# Nanobody designs against a C-type lectin domain-containing protein

The target was a C-type lectin domain-containing protein from Perciformes, possibly a single domain of it.

Target sequence: MQEFGRAAKSEGSGLIEKKCLSLKGNLASVHSIEEYEFIQKLITQQSHGNPMTWIGGTDCQKNNIWFWSDGRPFFFTFWCAGEPNNAGGNQGCLRMNYGEHHCWDDFQCSHKLPSVCARNL

Starting nanobody, numbered sequentially along the chain: EVQLVESGGGLVQAGGSLRLSCAASGFTFSDNRMTWYRQAPGKEREWVAAILRSGLPFYADSVKGRFTISRDNSKNTVYLQMNSLKPEDTAVYYCNVLVIRRGGGYNEYWGQGTQVTVSS

Predicted complex (target, then binder):
């Protein structure tokens, strides 16, 4: 079971990961559509919108090989159509709530977005 | 077989209202989010609204405050209540579903559409 927390302050994904670790957690990982929609509801309740948001997916270690920063298996996916589309090594982080289906996109890790952290209970 | 059947379209005066319905079959309705799109003549298909399994709605900016998406899982039906209609809302309205595969990813399905015409 995971406990989720939203950080409204927009930061780059790497800085947010350090902050999640200091709270004894990680950027959130997603393993089912149910879990994803729970996170979306948390965001809507706290921000009164559906902003694009960092979660813990990354391919920075090896391009196009995705991992969750918390070490859990990257099996469930909800990529938007045509995503992940960037290669180049510059878009190695996962943002949620992208596009018309509010699905996943790969993006530059230095870009500032709000985030969701998670920790195991 | 996945089927989506839209209804409730028609001709309405500007400022009027219509309620569209989309009856769904061939998948577990309560497990999937539902989406409405529209396509005006000569234009690309435009996303309008979506509703999650939980009932959480999302809207395009052009329809916020005027349209309401809802669902009734007991009837396998999603609705689009359209109020304060404008001529710019004239389009064929399509129901859409992303049927989530086990382990992630999805298959996308479309209905045949229902015509909405808003006269000035």
């Amino acid at each position: 079971m995971q406990e989720f927390g939203r950080a409204a302050k927009s930061e780059g994904s790497g800085l947010i990961e350090k902050k999640c670790l200091s709270l004894k957690g990680n950027l959130a990982s997603v393993h089912s559509i149910e879990e994803y929609e729970f996170i979306q509801k948390l965001i809507t309740q706290q921000s009164h919108g559906n902003p694009m948001t960092w979660i813990g997916g990354t391919d920075c270690q090896k391009n196009n090989i995705w991992f969750w920063s918390d070490g859990r298996p990257f099996f469930f996916t909800f990529w938007c159509a045509g995503e992940p589309n960037n290669a180049g090594g510059n878009q190695g982080c996962l943002r949620m709530n992208y596009g018309e289906h509010h699905c996943w996109d790969d993006f530059q890790c230095s870009h500032k977005l709000p985030s969701v952290c998670a920790r195991n209970l | 077989e996945v089927q989506l059947v839209e209804s409730g379209g028609g001709l309405v005066q500007a400022g009027g209202s219509l309620r569209l319905s989309c009856a769904a079959s061939g998948f577990t309705f309560s497990d999937n989010r539902m989406t409405w799109y529209r396509q005006a003549p000569g234009k690309e298909r435009e996303w309008v609204a979506a509703i999650l399994r939980s009932g959480l709605p999302f809207y395009a900016d052009s329809v916020k405050g005027r349209f309401t998406i809802s669902r009734d899982n007991s009837k396998n039906t999603v609705y689009l209540q359209m109020n304060s209609l404008k001529p710019e809302d004239t389009a064929v309205y399509y129901c859409n579903v992303l049927v989530i595969r086990r382990g992630g990813g999805y298959n996308e399905y479309w209905g045949q559409g229902t015509q909405v015409t808003v006269s000035s």

All structures and shifts in binding described here were predicted, not measured.

## 1. L98Y

L98Y, in CDR3, was predicted to be severely damaging. The binder's Leu98 had packed against the target's His101, and with tyrosine there the nanobody could not be placed reliably. The longer, rigid ring may not have fitted beside the histidine. The starting design remained the running best.

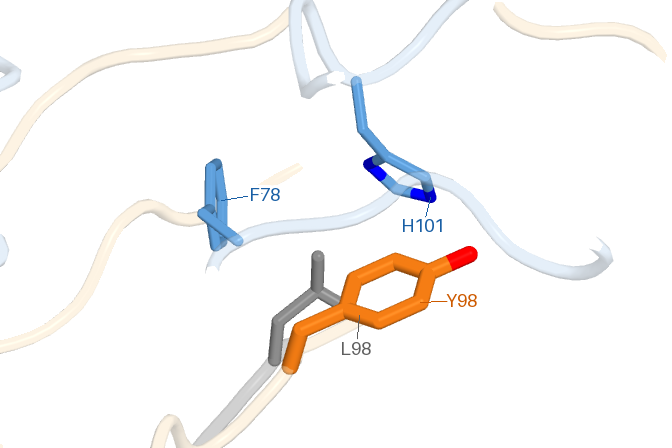
L98Y laid onto the earlier pose near Phe78 and His101, with the old side chain gray, the new one orange and target residues blue. Only one of the repeated predictions is pictured each time, with dashes for its possible hydrogen bonds; the text goes by what most predictions agree on, which may be fewer bonds.

## 2. Y106V

With Y106V, also in CDR3, computed binding went down sharply. Tyr106 had rested on the target's Phe78 and hydrogen-bonded to the backbone of Ala81. Valine has neither the ring nor the hydroxyl, which probably explains why this mutant had no dependable pose.

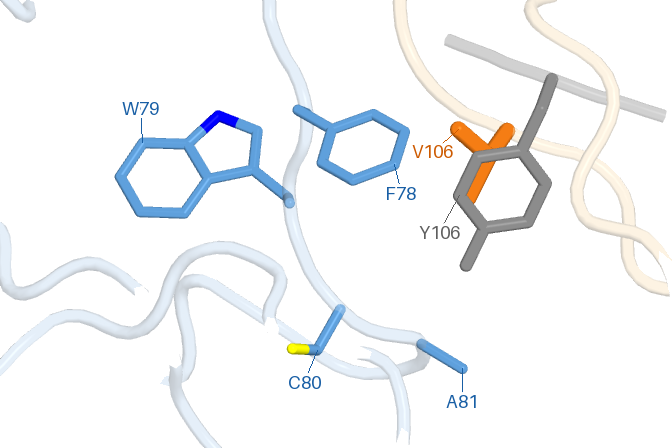
Y106V beside the target's Phe78, Trp79, Cys80 and Ala81.

## 3. L52F

The CDR2 mutant L52F ranked worse. Leu52 had lain against Glu37 and Gln40 on a target helix. The mutant's placement was uncertain, perhaps because phenylalanine was too bulky for that surface.

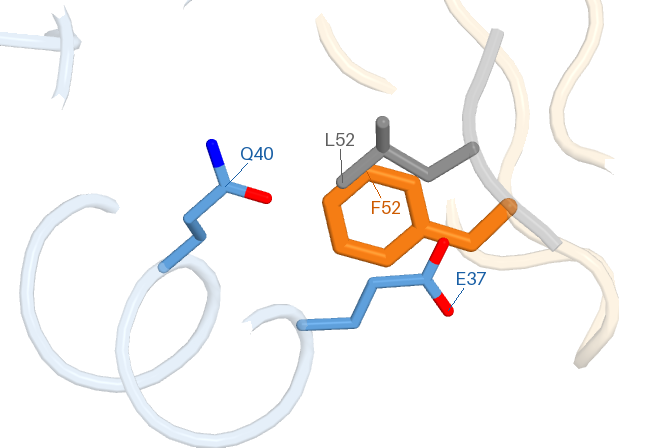
L52F with the target's Glu37 and Gln40.

## 4. G105Y

G105Y was predicted to be damaging. Gly105, in CDR3, had formed a backbone-to-backbone hydrogen bond with the target's Thr77. An aromatic side chain might have disturbed this close approach, but no trustworthy pose emerged to show it.

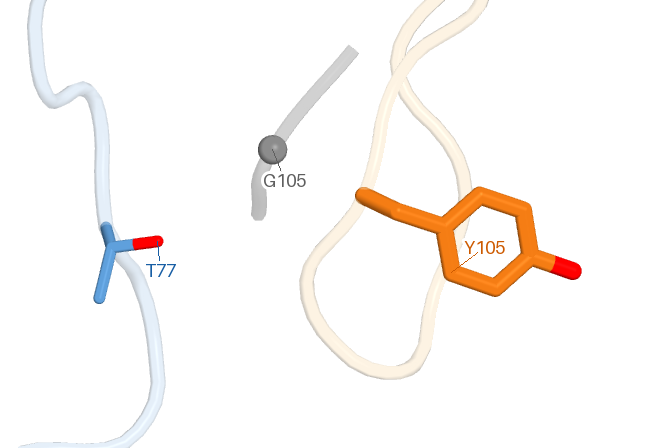
G105Y laid onto the earlier pose by the target's Thr77.

## 5. R33N, L52N, L98T

Together, R33N, L52N and L98T lowered computed binding. Arg33, in CDR1, had made a salt bridge with the target's Glu37, hydrogen-bonded to Gln40 and the His101 backbone, and leaned on Phe78. The changes removed its charge and reach and made two contacting leucines polar. The binding mode was unresolved, and no single change could be blamed.

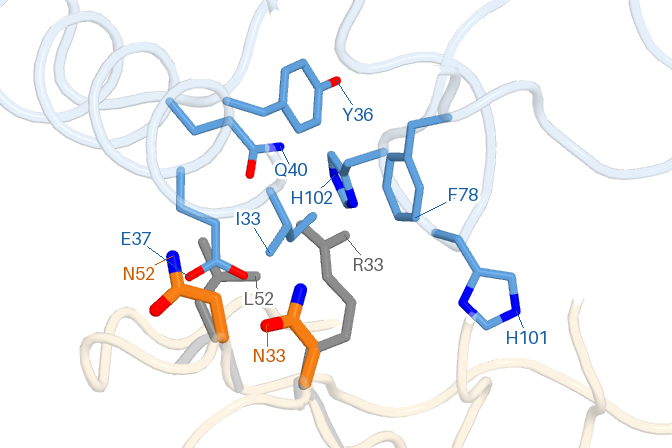
R33N and L52N laid onto the earlier pose, with target residues including Glu37, Gln40, Phe78 and His101.

## 6. N96L

N96L, at the base of CDR3, was predicted to be advantageous and became the running best. Like the asparagine, Leu96 only grazed the target's His101, but the contacts around it shifted. The binder's Tyr106 now packed on His101 and its Glu108 hydrogen-bonded to it, while framework Tyr37 lost its bond to that residue. The leucine may have helped indirectly, by settling CDR3 around the histidine.

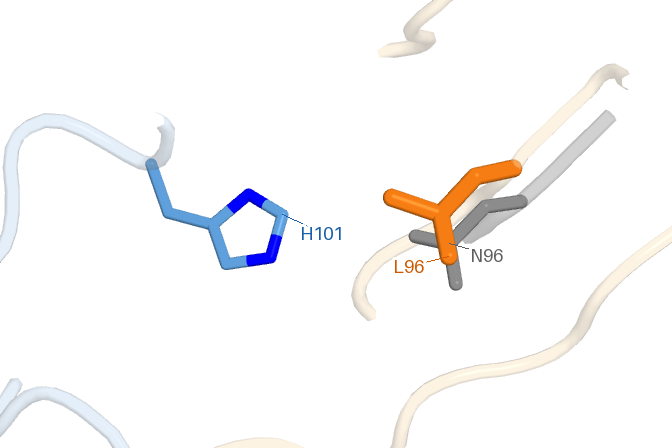
N96L near the target's His101.

## 7. L52T

L52T ranked worse than the running best. Threonine lay against the target's Glu37, as leucine had. The binder's Arg53 gained a salt bridge to Glu37, and its Leu56 came to rest on Gln40. These added contacts did not explain the decline, and the change was not kept.

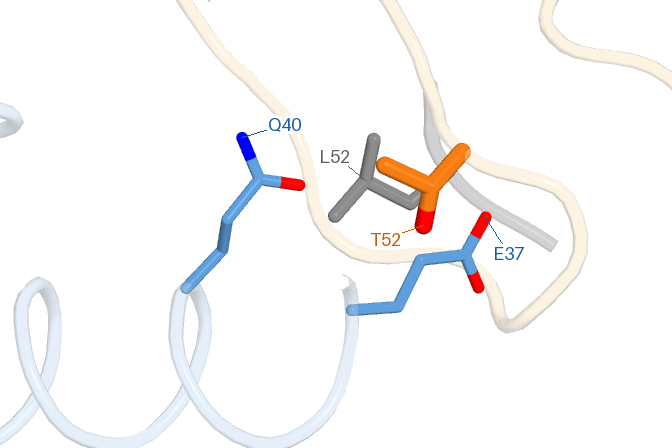
L52T with the target's Glu37 and Gln40.

## 8. L52T, P57I, G105K

Computed binding went up with L52T, P57I and G105K, making this mutant the running best. Thr52 now hydrogen-bonded to the target's Glu37 while still packing on it, a suitable pairing of hydroxyl and carboxylate. The binder's Ser54 also bonded to Glu37 through its backbone. Position 57 had no lasting target contact before or after, and Lys105 only brushed Thr77, without glycine's backbone bond.

The binder's Arg33 gave up its contacts with Glu37, Gln40 and Phe78, instead packing on His101 and hydrogen-bonding to His102. Since L52T alone had ranked worse, the gain apparently needed one or both of the other changes.

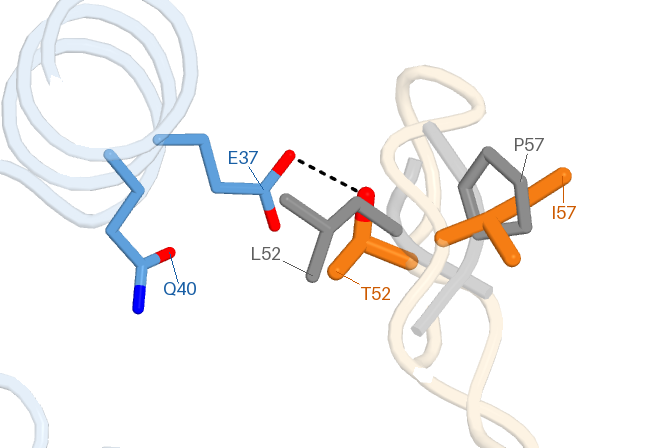
L52T and P57I with the target's Glu37 and Gln40.

## 9. L98F

L98F ranked far worse. Leucine's packing on the target's His101 gave way to an unreliable pose, as it had with tyrosine. Phenylalanine has no hydroxyl, so the ring's size or shape was the likelier problem for both.

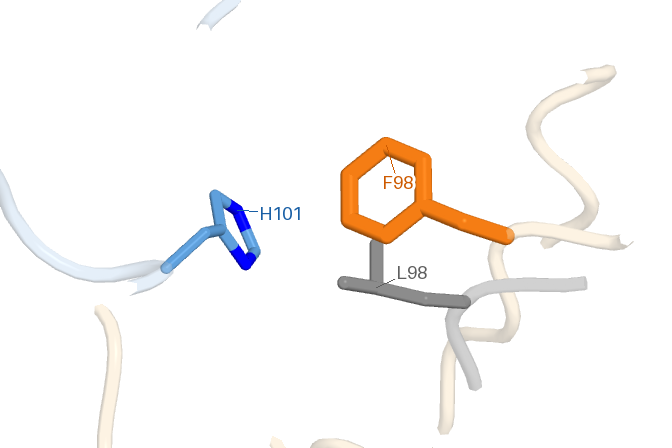
L98F next to the target's His101.

## 10. R33W, L96F, L98F

The combination of R33W, L96F and L98F was predicted to be highly damaging. Arg33 had bonded to the target's His102 and the backbone of Glu100 and His101, and all three replaced residues had been close to His101. The mutant lacked a credible pose, possibly from crowding there. L98F had already caused a large drop alone, so little could be learned about the other two changes.

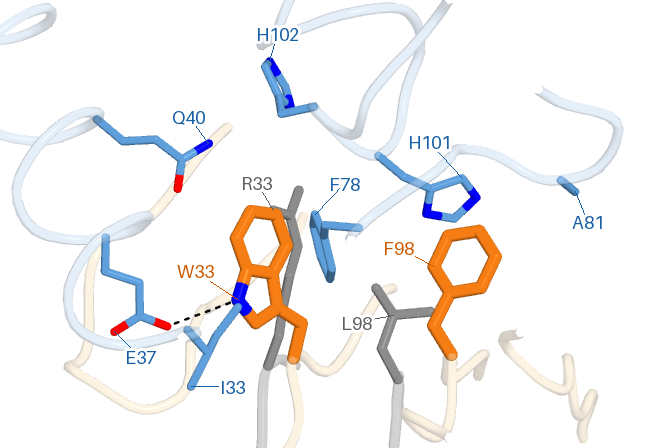
R33W and L98F among target residues including Phe78, His101 and His102.

## 11. R33H

R33H sent computed binding steeply down. The arginine had reached the target's Glu100, His101 and His102, whereas the histidine mutant could not be positioned with confidence. Histidine is shorter and has fewer hydrogen-bond donors, so it probably could not span that network.

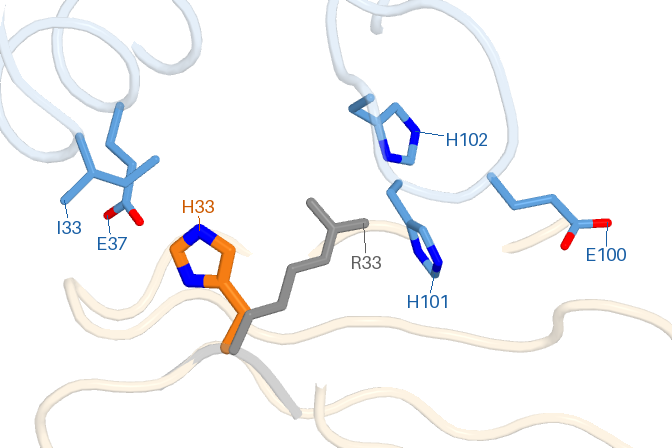
R33H laid onto the earlier pose, with target residues including Glu100, His101 and His102.

## 12. T52I, R53K, L56Q

The CDR2 mutant with T52I, R53K and L56Q ranked much worse. Isoleucine removed the hydroxyl available to the target's Glu37. Lysine kept the charge but not the shape of the arginine paired with Glu34, and glutamine put a polar group where leucine had covered Gln40 and Lys41. Any of these could have contributed, and the pose was too uncertain to say more.

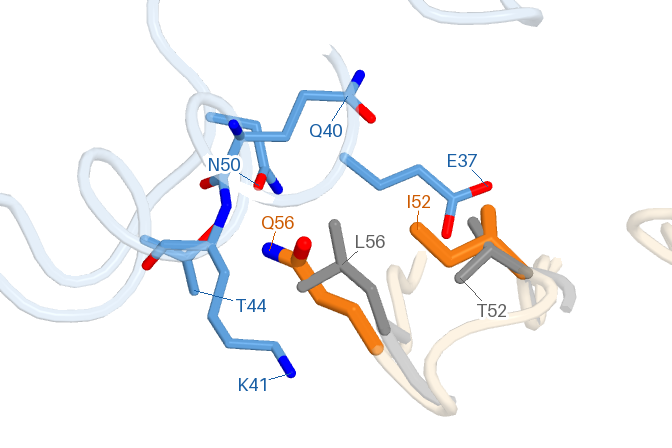
L56Q and T52I laid onto the earlier pose, with target residues including Glu37, Gln40 and Lys41.

## 13. D31I

D31I, in CDR1, was predicted to be advantageous and became the running best. Neither residue touched the target consistently. The binder's Arg53 lost its packing and salt bridge with Glu34, and Ser54 lost its backbone bond to Glu37, though it kept a hydrogen bond to that residue. The contacts did not account for the gain. Removing a negative charge may have suited the approach to an acidic helix.

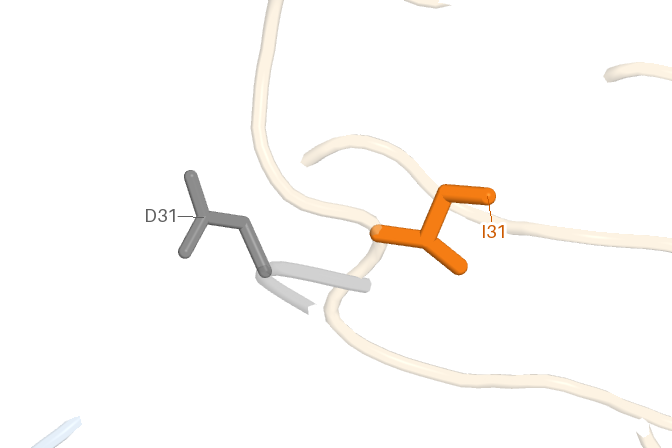
D31I, with no target residue near enough to be drawn.

## 14. T52S, S54A, F58Y

With T52S, S54A and F58Y, computed binding fell a long way. Ser52 scarcely reached the target's Glu37 and Ala54 only packed on it, so both hydrogen bonds to the carboxylate disappeared. Tyr58 kept phenylalanine's packing on Asn50 and His102 and added a bond to Gln40. The binder's Arg53 regained its salt bridge with Glu34, and Arg33 packed on His102. The losses at Glu37 plausibly outweighed these gains, although the changes were not tested separately.

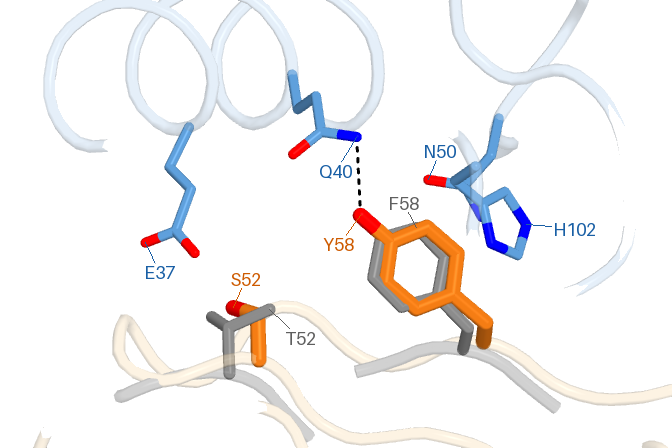
F58Y and T52S with the target's Glu37, Gln40, Asn50 and His102.

## 15. R33N, L56S, E108T

The mutant carrying R33N, L56S and E108T ranked worse. It was modelled in a different pose, with the binder's Asn33 against the target's Asn26, Ser69 and Asp70, Ser56 against Asn120, and Thr108 against Cys60 and Phe67. Shortening Arg33 and Glu108, which had both bonded to His101, and Leu56, which had covered Gln40 and Lys41, probably left too little to hold the original arrangement. The running best was unchanged.

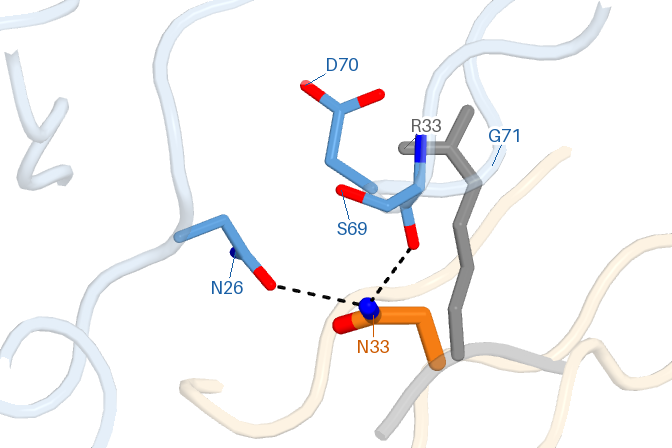
R33N with the old binder laid onto the new pose, near the target's Asn26, Ser69, Asp70 and Gly71.

## The best design and what the target favors

The best design was the mutant from trial 13, carrying D31I, L52T, P57I, N96L and G105K. It ranked far better than the start, and its interface was predicted with confidence.

Final sequence: EVQLVESGGGLVQAGGSLRLSCAASGFTFSINRMTWYRQAPGKEREWVAAITRSGLIFYADSVKGRFTISRDNSKNTVYLQMNSLKPEDTAVYYCLVLVIRRGGKYNEYWGQGTQVTVSS

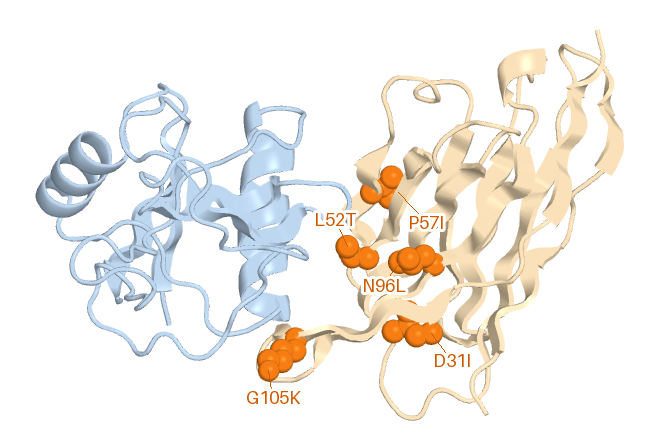
The final complex, with the target pale blue, the binder pale orange and side chains that differ from the start as orange spheres.

The predictions favored a binder that surrounded the target's Glu100, His101 and His102. This called for a long hydrogen-bond donor at binder position 33 (arginine), a medium-sized aliphatic residue at 98 (leucine) and an acceptor at 108 (glutamate), with leucine preferred to asparagine at 96. Framework Tyr37 and Trp47 held Glu100, while Trp47 and Phe58 lay against His102.

On the target's helix, the best design offered Glu37 small hydroxyl side chains at 52 and 54, although Thr52 was favored only alongside other changes. Leu56 covered Gln40 and Lys41. The target's Phe78 took nonpolar packing from Ile100 and Tyr106, whose hydroxyl could also reach the Ala81 backbone. The backbone bond to Thr77 came from Gly103, so neither the bond from Gly105 nor Arg53's salt bridge with Glu34 appeared essential.

The predictions argued against aromatic rings at 98, phenylalanine at 52, tyrosine at 105, valine at 106 and replacing Arg33. With less certainty, they also disfavored giving up both hydrogen bonds to Glu37.